Mutational analysis of a minibinder against a type II secretion system protein E domain

The target is a bacterial protein containing a type II secretion system protein E domain. Its binding site consists mainly of a loop and adjoining strands, with the start of a helix nearby.

Target sequence: MCIRDRFWEEDRKRFDQLINRSHGVIFVTGPTGSGKSTTLYACLNRIDSKQKNIMTVEDPIEYQLESISQMQVASKKGMTFVNALRHILRQDPDVIMIGEVRDEETASTAIQSSLTGHLVFSTLHTNDAAGAVSRLLDFNVEPYLVSSSLICVLAQRLLRRVCPNCKQPYKPTEHELRELGILDCSKDATFYMGAGCDRCFDTGYRGRTGIYELMTINEDIREMIYKKESAGAIKRKAIGSGMQTLRMDGARKALDGVTTIAEVLRVTQSDAM

Starting sequence of the 64-residue binder: MREELRKLLTKLSKEYGIDPEDFIPKIMGIEGNPSDEEIDAFFDSFADEDELYQAFMSYVEAVQ

Computed backbone of the complex, before any changes:
Amino acid sequence: MCIRDRFWEEDRKRFDQLINRSHGVIFVTGPTGSGKSTTLYACLNRIDSKQKNIMTVEDPIEYQLESISQMQVASKKGMTFVNALRHILRQDPDVIMIGEVRDEETASTAIQSSLTGHLVFSTLHTNDAAGAVSRLLDFNVEPYLVSSSLICVLAQRLLRRVCPNCKQPYKPTEHELRELGILDCSKDATFYMGAGCDRCFDTGYRGRTGIYELMTINEDIREMIYKKESAGAIKRKAIGSGMQTLRMDGARKALDGVTTIAEVLRVTQSDAM
Amino acid sequence: MREELRKLLTKLSKEYGIDPEDFIPKIMGIEGNPSDEEIDAFFDSFADEDELYQAFMSYVEAVQ
Repeated sequence: MCIRDRFWEEDRKRFDQLINRSHGVIFVTGPTGSGKSTTLYACLNRIDSKQKNIMTVEDPIEYQLESISQMQVASKKGMTFVNALRHILRQDPDVIMIGEVRDEETASTAIQSSLTGHLVFSTLHTNDAAGAVSRLLDFNVEPYLVSSSLICVLAQRLLRRVCPNCKQPYKPTEHELRELGILDCSKDATFYMGAGCDRCFDTGYRGRTGIYELMTINEDIREMIYKKESAGAIKRKAIGSGMQTLRMDGARKALDGVTTIAEVLRVTQSDAM
Repeated sequence: MREELRKLLTKLSKEYGIDPEDFIPKIMGIEGNPSDEEIDAFFDSFADEDELYQAFMSYVEAVQ
């Protein structure tokens, strides 16, 4: 059973359009255990495999996907990400998923292939979406290649949900509200926590949900990437253009009674500039 | 038996700082949030408290 993540509705519609592009690269970023593999697999399952040749390279393959050719990394036998990716490219795929990008050669090959007619999905380990740009530059990918190929970056985390069996109203402190950036807009909100019960093993939490930060690469951001502007400047521009940050999405779920303020603060970073 | 095993897991989880919702899916080999039925099946798979304790301590060793 997979976690059913909930996007902000507008971002979900936008992302659904972006995963159907003919070429380019989409990165999902976050720490280990943030649900990146689940998100990528969901993306691949949404693409029409009857008309598209979908191939992956993974370390390891998490589970089998119907109508998708999945290759597993076997470094001891010389099957690295790069070697597998080069093999896949000879098979004329439409869509490629690379389990992760961790070195210059893999990054360069993925980016180059995305510019020659392939839609590429992969992962990075950055704190937010804008950081993915800096990470690709750290891999020595030329700025103009990043700006030309990058469709979007989806940053994500998992939050624990309030246990429905012991859910109870909670009055947050002014400090908590300020840290979440909602002090002025939360006066009518009711927040919740779990008291702890046998059904949640006394944690107050039962189940998990995703939070997301979708950075779409529009013309302004593409220009900023080309000029090598900082990740911070790119993030400020994206926020100014309507991007919801991980903390903003978490705050919304706390306001909706899905999770606690403490859980959002634990998992996300402040957006203060 | 489920009640006794559930209390044991609750106690061990607090003592070692382990989230049961990390432990249970890992032991069962499933992805995502375990259902109430899956949690019941998890506990039914253990013959006694010693079996659960050993599985838990093996998990602790693997994640530390």

On the target, the loop carries Asp198, Arg199, Phe201, Asp202, Thr203 and Tyr205, and the strands contribute Leu158, Arg160, Arg206, Gly207 and Arg208. Gly35 leads into the helix bearing Lys36, Ser37 and Thr38. Each step mutates the best binder so far, called the parent, and is compared with it. All structures and effects on binding are computed estimates, untested by experiment.

Step 1. With p.Ser58Glu, predicted binding comes out about equal to the parent's. Position 58 lies in the binder's fourth helix, and neither serine nor glutamate engages the target consistently, so the added charge has no evident partner. Elsewhere, binder Glu3 comes near the like-charged target Asp198 without apparent cost. The mutation is not retained.

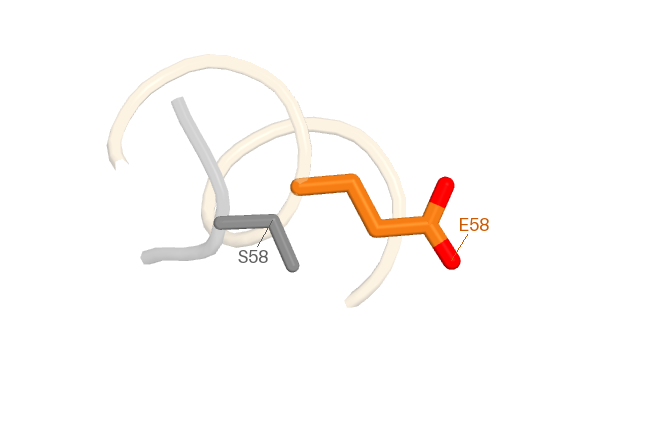
Close-up of p.Ser58Glu, with the old side chain gray and the new one orange; target residues, blue in the close-ups, are too distant to appear here. Only one of the repeated predictions is pictured each time, with dashes for its possible hydrogen bonds; a bond that most other predictions lack is treated as absent in the text.

Step 2. For the p.Asp22Lys variant, predicted binding deteriorates sharply. Asp22, in the binder's second helix, forms a salt bridge with target Arg208, whereas the lysine variant cannot be placed reliably on the target. Charge reversal presumably turns an attraction into a repulsion. The parent stands.

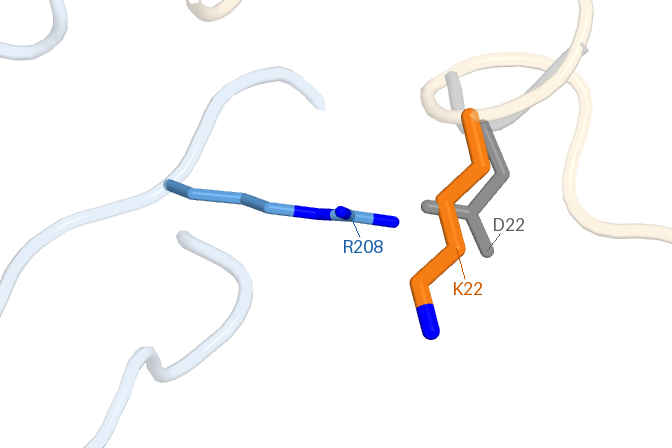
Close-up of p.Asp22Lys near target Arg208, with the variant laid onto the parent's pose.

Step 3. With p.Ile24Thr in place, modeled binding falls. Ile24, also in the second helix, rests against the aromatic ring of target Phe201, but with threonine the position of the binder becomes uncertain. Threonine keeps the branched shape while being smaller and more polar, which probably makes it a poorer cover for the ring. Isoleucine is kept.

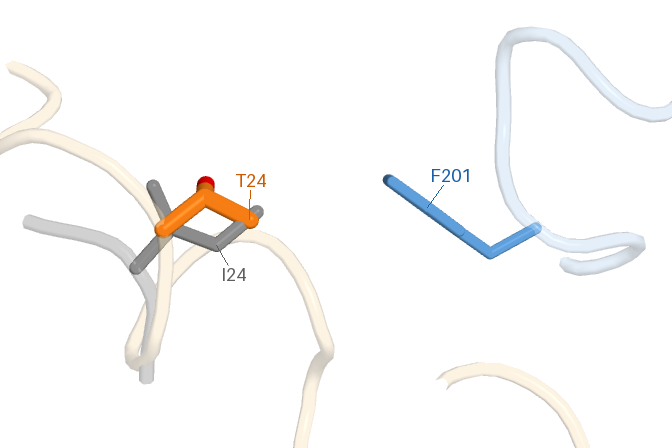
Close-up of p.Ile24Thr and target Phe201.

Step 4. With p.Pro34Gly, binding is expected to match the parent's. This residue, in the loop before the binder's third helix, forms a hydrogen bond to target Arg206 through its backbone, and glycine does so just as proline does. The rigid proline ring therefore seems dispensable. Binder Asn33 loses its hydrogen bond to the backbone of target Arg208, with no clear penalty. The parent is unchanged.

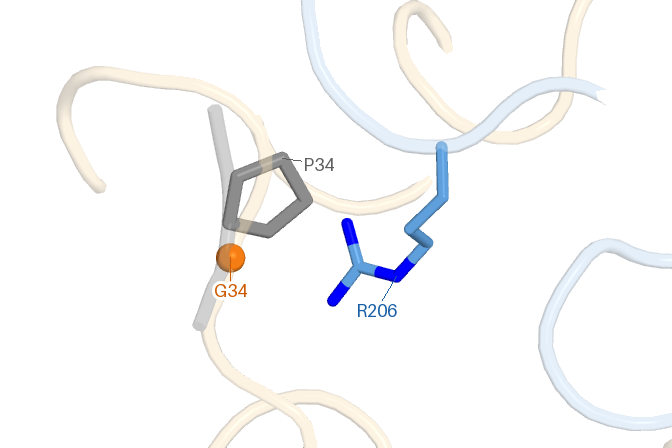
Close-up of p.Pro34Gly and target Arg206.

Step 5. For the p.Thr10Phe + p.Asn33Trp variant, computed binding deteriorates greatly. In the parent, Thr10 of the first helix touches target Phe201 and Asp202, while the loop residue Asn33 lies against target Gly207 and hydrogen-bonds to the Arg208 backbone. The variant yields no dependable model of the complex. Either large aromatic side chain could crowd a close-fitting spot, but their effects cannot be separated. Both are discarded.

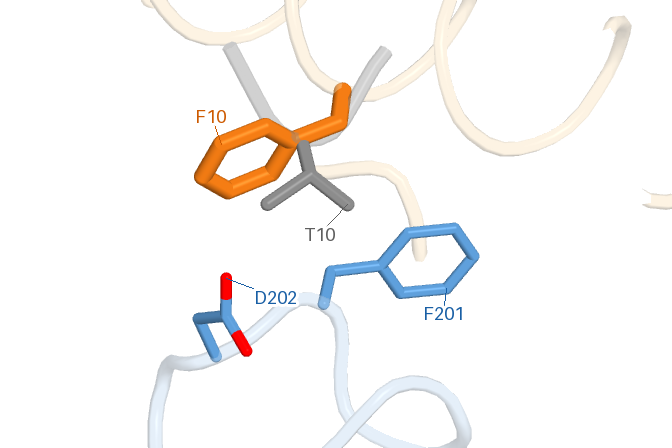
Close-up of p.Thr10Phe with target Phe201 and Asp202.

Step 6. With p.Gly32Tyr in place, predicted binding rises. Neither glycine nor tyrosine at this loop position makes a lasting contact with the target, and binder Asn33 gives up its hydrogen bond to the backbone of target Arg208. The contacts thus do not explain the gain, although replacing a flexible glycine might restrain the loop. This variant becomes the parent.

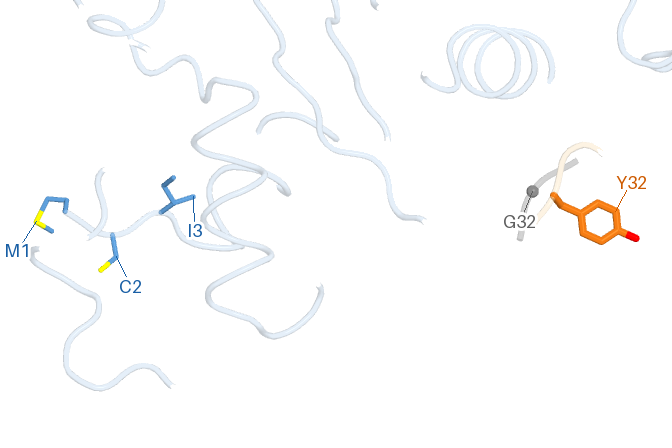
Close-up of p.Gly32Tyr with target Met1, Cys2 and Ile3.

Step 7. With p.Ile24Ser, modeled binding comes out much weaker than the parent's. Serine no longer reaches target Phe201. New salt bridges, from binder Asp19 to target Arg160 and from binder Glu21 to target Arg208, fail to compensate, as does a contact between binder Pro20 and target Thr203. Together with the threonine result, this suggests that position 24 needs a sizeable hydrophobic side chain. Ile24 stays.

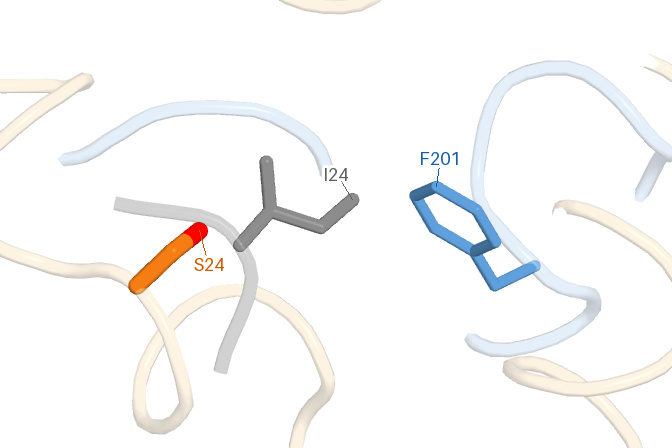
Close-up of p.Ile24Ser and target Phe201.

Step 8. For the p.Asp19Glu variant, binding to the target probably deteriorates. Asp19, in the loop preceding the second helix, pairs with target Arg208, whereas the longer glutamate pairs with Arg160 instead. Binder Glu21 loses its salt bridge to target Arg206, while binder Arg6, Pro20 and Glu21 gain contacts with target Phe201, Thr203 and Arg208, respectively. The extra methylene appears to rearrange the charge network unfavorably, and aspartate is retained.

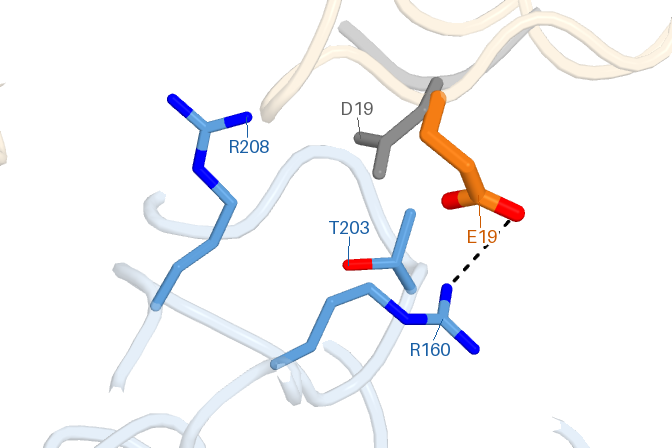
Close-up of p.Asp19Glu with target Arg160, Thr203 and Arg208.

Step 9. With p.Arg6Asp + p.Phe43Val in place, predicted binding falls steeply. In the parent, Arg6 of the first helix hydrogen-bonds to the backbone of target Asp198, although it sits near the like-charged Arg199, and Phe43 of the third helix meets target Phe201. No convincing bound arrangement emerges for the variant. Aspartate cannot donate that hydrogen bond and valine offers the ring less surface, so either or both may be responsible. Neither is kept.

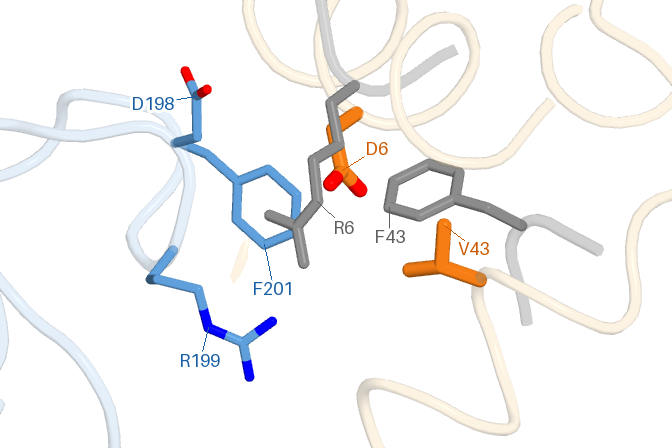
Close-up of p.Arg6Asp + p.Phe43Val with target Asp198, Arg199 and Phe201.

Step 10. With p.Glu15Gln, computed binding comes out much like the parent's. The residue belongs to the first helix and stays clear of the target as either acid or amide, so its charge seems to matter little to the interface. The parent carries on.

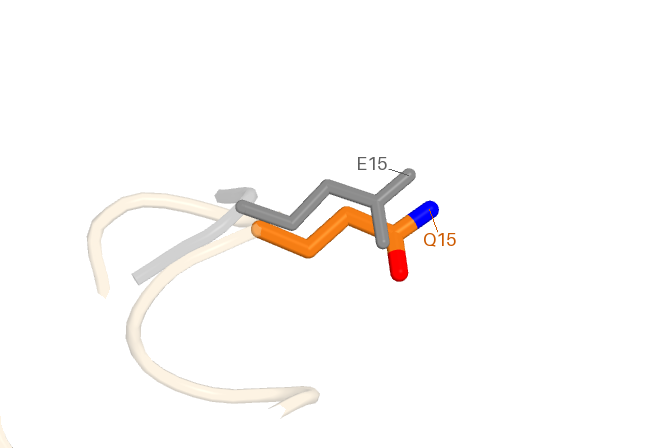
Close-up of p.Glu15Gln, with no target residue near enough to draw.

Step 11. For the p.Gly17Asn + p.Pro34Leu variant, binding probably improves. Loop position 17 remains off the interface, and Leu34 preserves the backbone hydrogen bond to target Arg206. The differences arise nearby: binder Glu31, no longer close to the like-charged target Glu62, hydrogen-bonds to the side chain and backbone of target Thr38, and binder Tyr32 now contacts target Leu158. The loop seems better seated, although neither mutation can be credited alone. Both pass into the new parent.

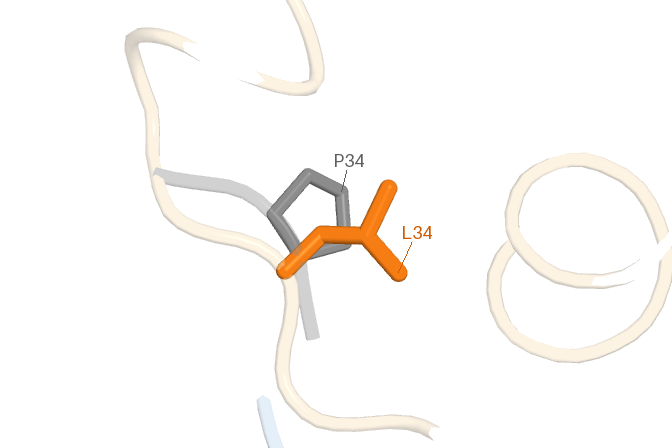
Close-up of p.Pro34Leu, with no target residue within drawing range.

Step 12. With p.Leu34Val in place, modeled binding rises. The backbone hydrogen bond to target Arg206 persists, as it does with proline, glycine and leucine. Binder Ile39 now touches target Phe201, and binder Arg6 is no longer close to target Arg199. Valine, branched nearer the backbone, may favor a more suitable loop conformation, so the benefit is probably indirect. Val34 is carried forward.

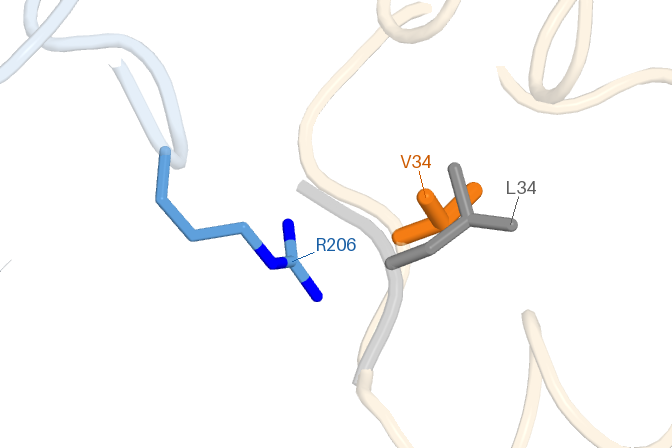
Close-up of p.Leu34Val and target Arg206.

Step 13. With p.Leu9Glu, predicted binding comes out weaker than the parent's. Both residues reach target Phe201 from the first helix, but glutamate brings a charge to an otherwise hydrophobic contact, probably at the cost of shedding bound water. Binder Glu21 also loses its close fit against target Arg206. Leucine is retained.

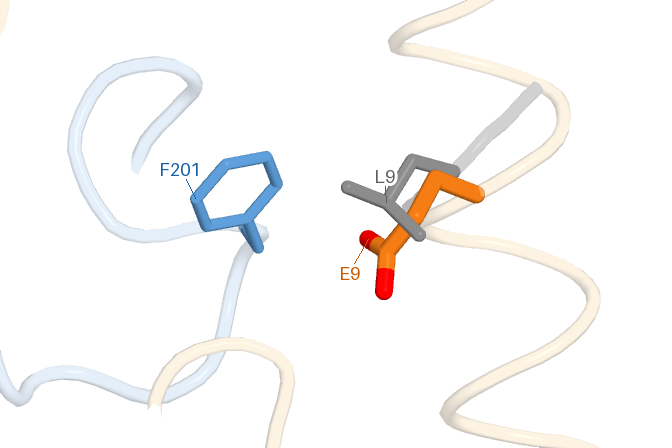
Close-up of p.Leu9Glu and target Phe201.

Step 14. For the p.Asp22Glu variant, computed binding deteriorates. The salt bridge to target Arg208 survives, so the contacts alone do not account for the loss. The longer side chain may pair with poorer geometry or sacrifice more flexibility. With the lysine result, this suggests that both charge and length matter at position 22, which remains aspartate.

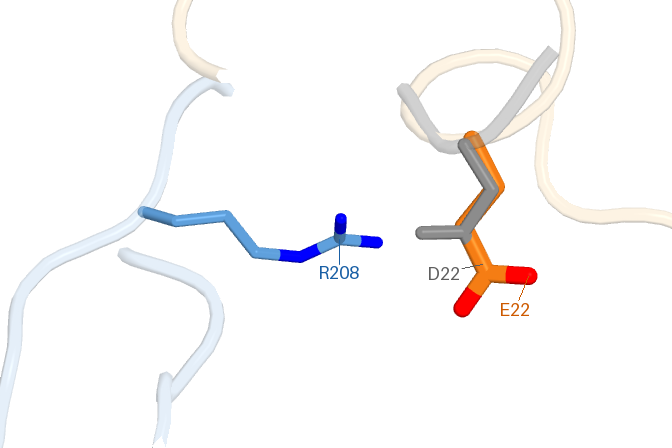
Close-up of p.Asp22Glu and target Arg208.

Step 15. With p.Asp36Glu in place, predicted binding stays level. From the third helix, either acid forms salt bridges with target Arg199 and Arg206, so this position appears more tolerant of length than 19 or 22. The contact between binder Ile39 and target Phe201 disappears without evident cost. The mutation is not adopted.

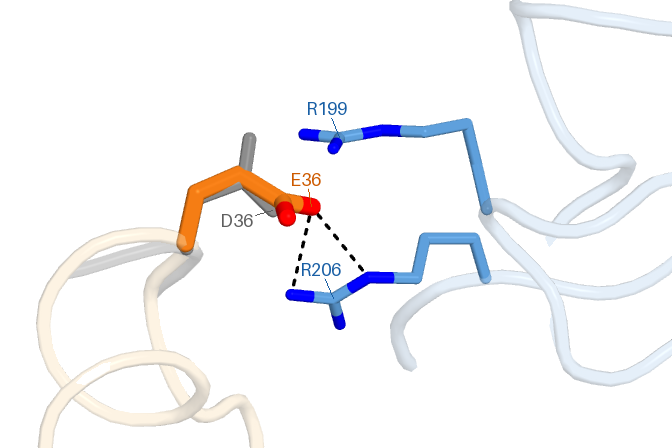
Close-up of p.Asp36Glu with target Arg199 and Arg206.

Step 16. With p.Lys14His, modeled binding comes out close to the parent's. Lys14, in the first helix, lies against target Asp202 and forms a salt bridge with it, whereas histidine holds no stable contact. That ion pair evidently contributes little, perhaps because water competes for both charges. The parent keeps its lysine.

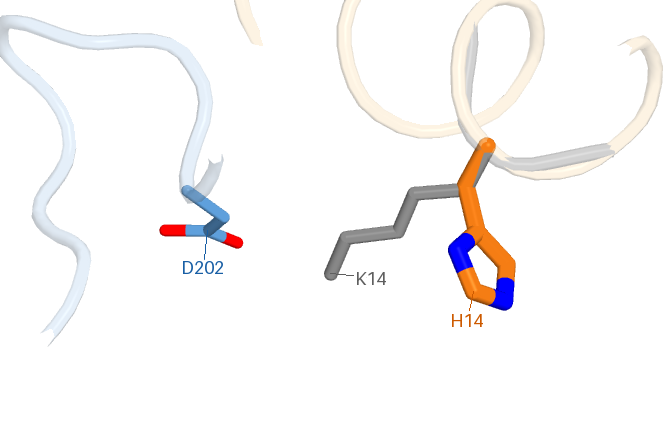
Close-up of p.Lys14His and target Asp202.

Step 17. For the p.Thr10Ile variant, binding probably persists unchanged. Isoleucine touches target Phe201 and Asp202 just as threonine does. The two share a branch next to the backbone, which suggests that shape matters more here than the hydroxyl group. Thr10 stays.

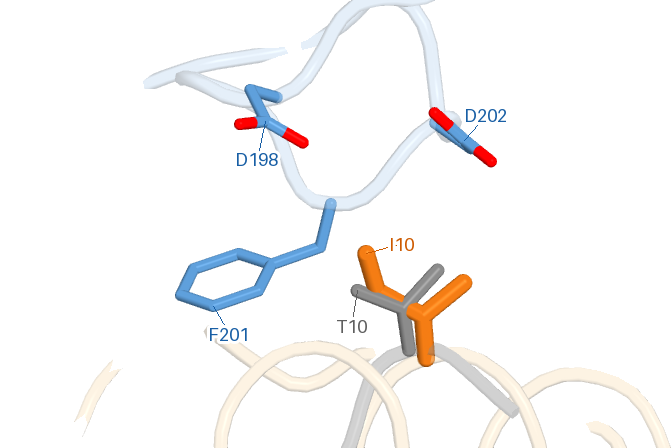
Close-up of p.Thr10Ile with target Asp198, Phe201 and Asp202.

Step 18. With p.Pro25Tyr in place, predicted binding rises. Pro25, in the second helix, does not engage the target, whereas tyrosine lies against target Arg208, where an aromatic ring can complement the flat, positive guanidinium group. Binder Glu21 gains a salt bridge to the same arginine and binder Pro20 meets target Thr203, although the Ile39 contact with Phe201 is lost. Removing proline may also benefit the helix. The mutation is adopted.

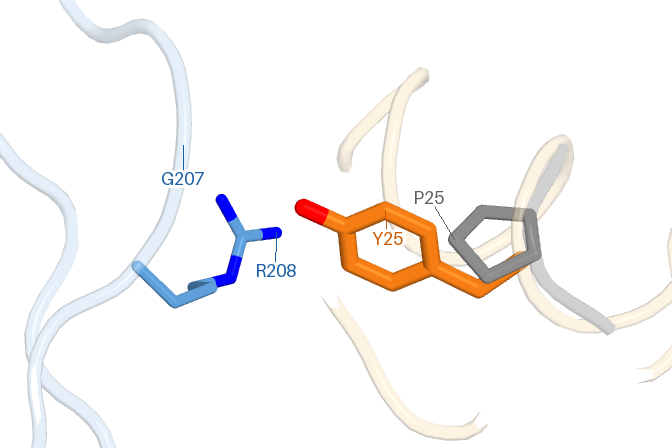
Close-up of p.Pro25Tyr with target Gly207 and Arg208.

This last variant is the best overall. Relative to the start it carries p.Gly17Asn + p.Pro25Tyr + p.Gly32Tyr + p.Pro34Val, and it is predicted to bind far more strongly, through a confidently modeled interface.

Final binder sequence: MREELRKLLTKLSKEYNIDPEDFIYKIMGIEYNVSDEEIDAFFDSFADEDELYQAFMSYVEAVQ

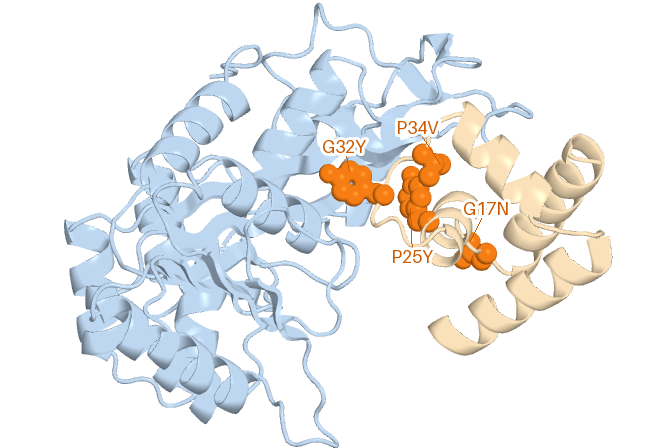
The whole final complex, with the target pale blue, the binder pale orange and the side chains that differ from the start as orange spheres.

The predictions favor a binder that surrounds target Phe201 with nonpolar surface. Binder Leu9 and Ile24 have the clearest support, and Arg6, Thr10, Pro20 and Phe43 complete the enclosure, with Arg6 also bonding to the backbone of target Asp198. Position 10 accepts threonine or isoleucine.

They also favor acids facing the target's arginines: aspartate at binder position 19 for Arg160 and Arg208, aspartate at 22 for Arg208, and either acid at 36 for Arg199 and Arg206. Binder Glu21, never itself mutated, bridges Arg206 and Arg208, and tyrosine at 25 adds an aromatic contact with Arg208. In the binder loop, the favored arrangement has Glu31 bonding to target Ser37 and Thr38, Tyr32 against target Gly35, Thr38, Leu158 and Arg208, Asn33 bonding to the Arg208 backbone, and valine at 34 keeping the backbone bond to Arg206. Binder positions 14, 15 and 58 tolerate the substitutions tried.

The models argue against small polar residues at binder position 24, glutamate at 9, 19 or 22, and a positive charge at 22. They also disfavor p.Thr10Phe + p.Asn33Trp and p.Arg6Asp + p.Phe43Val as pairs, without resolving which member of each does the harm.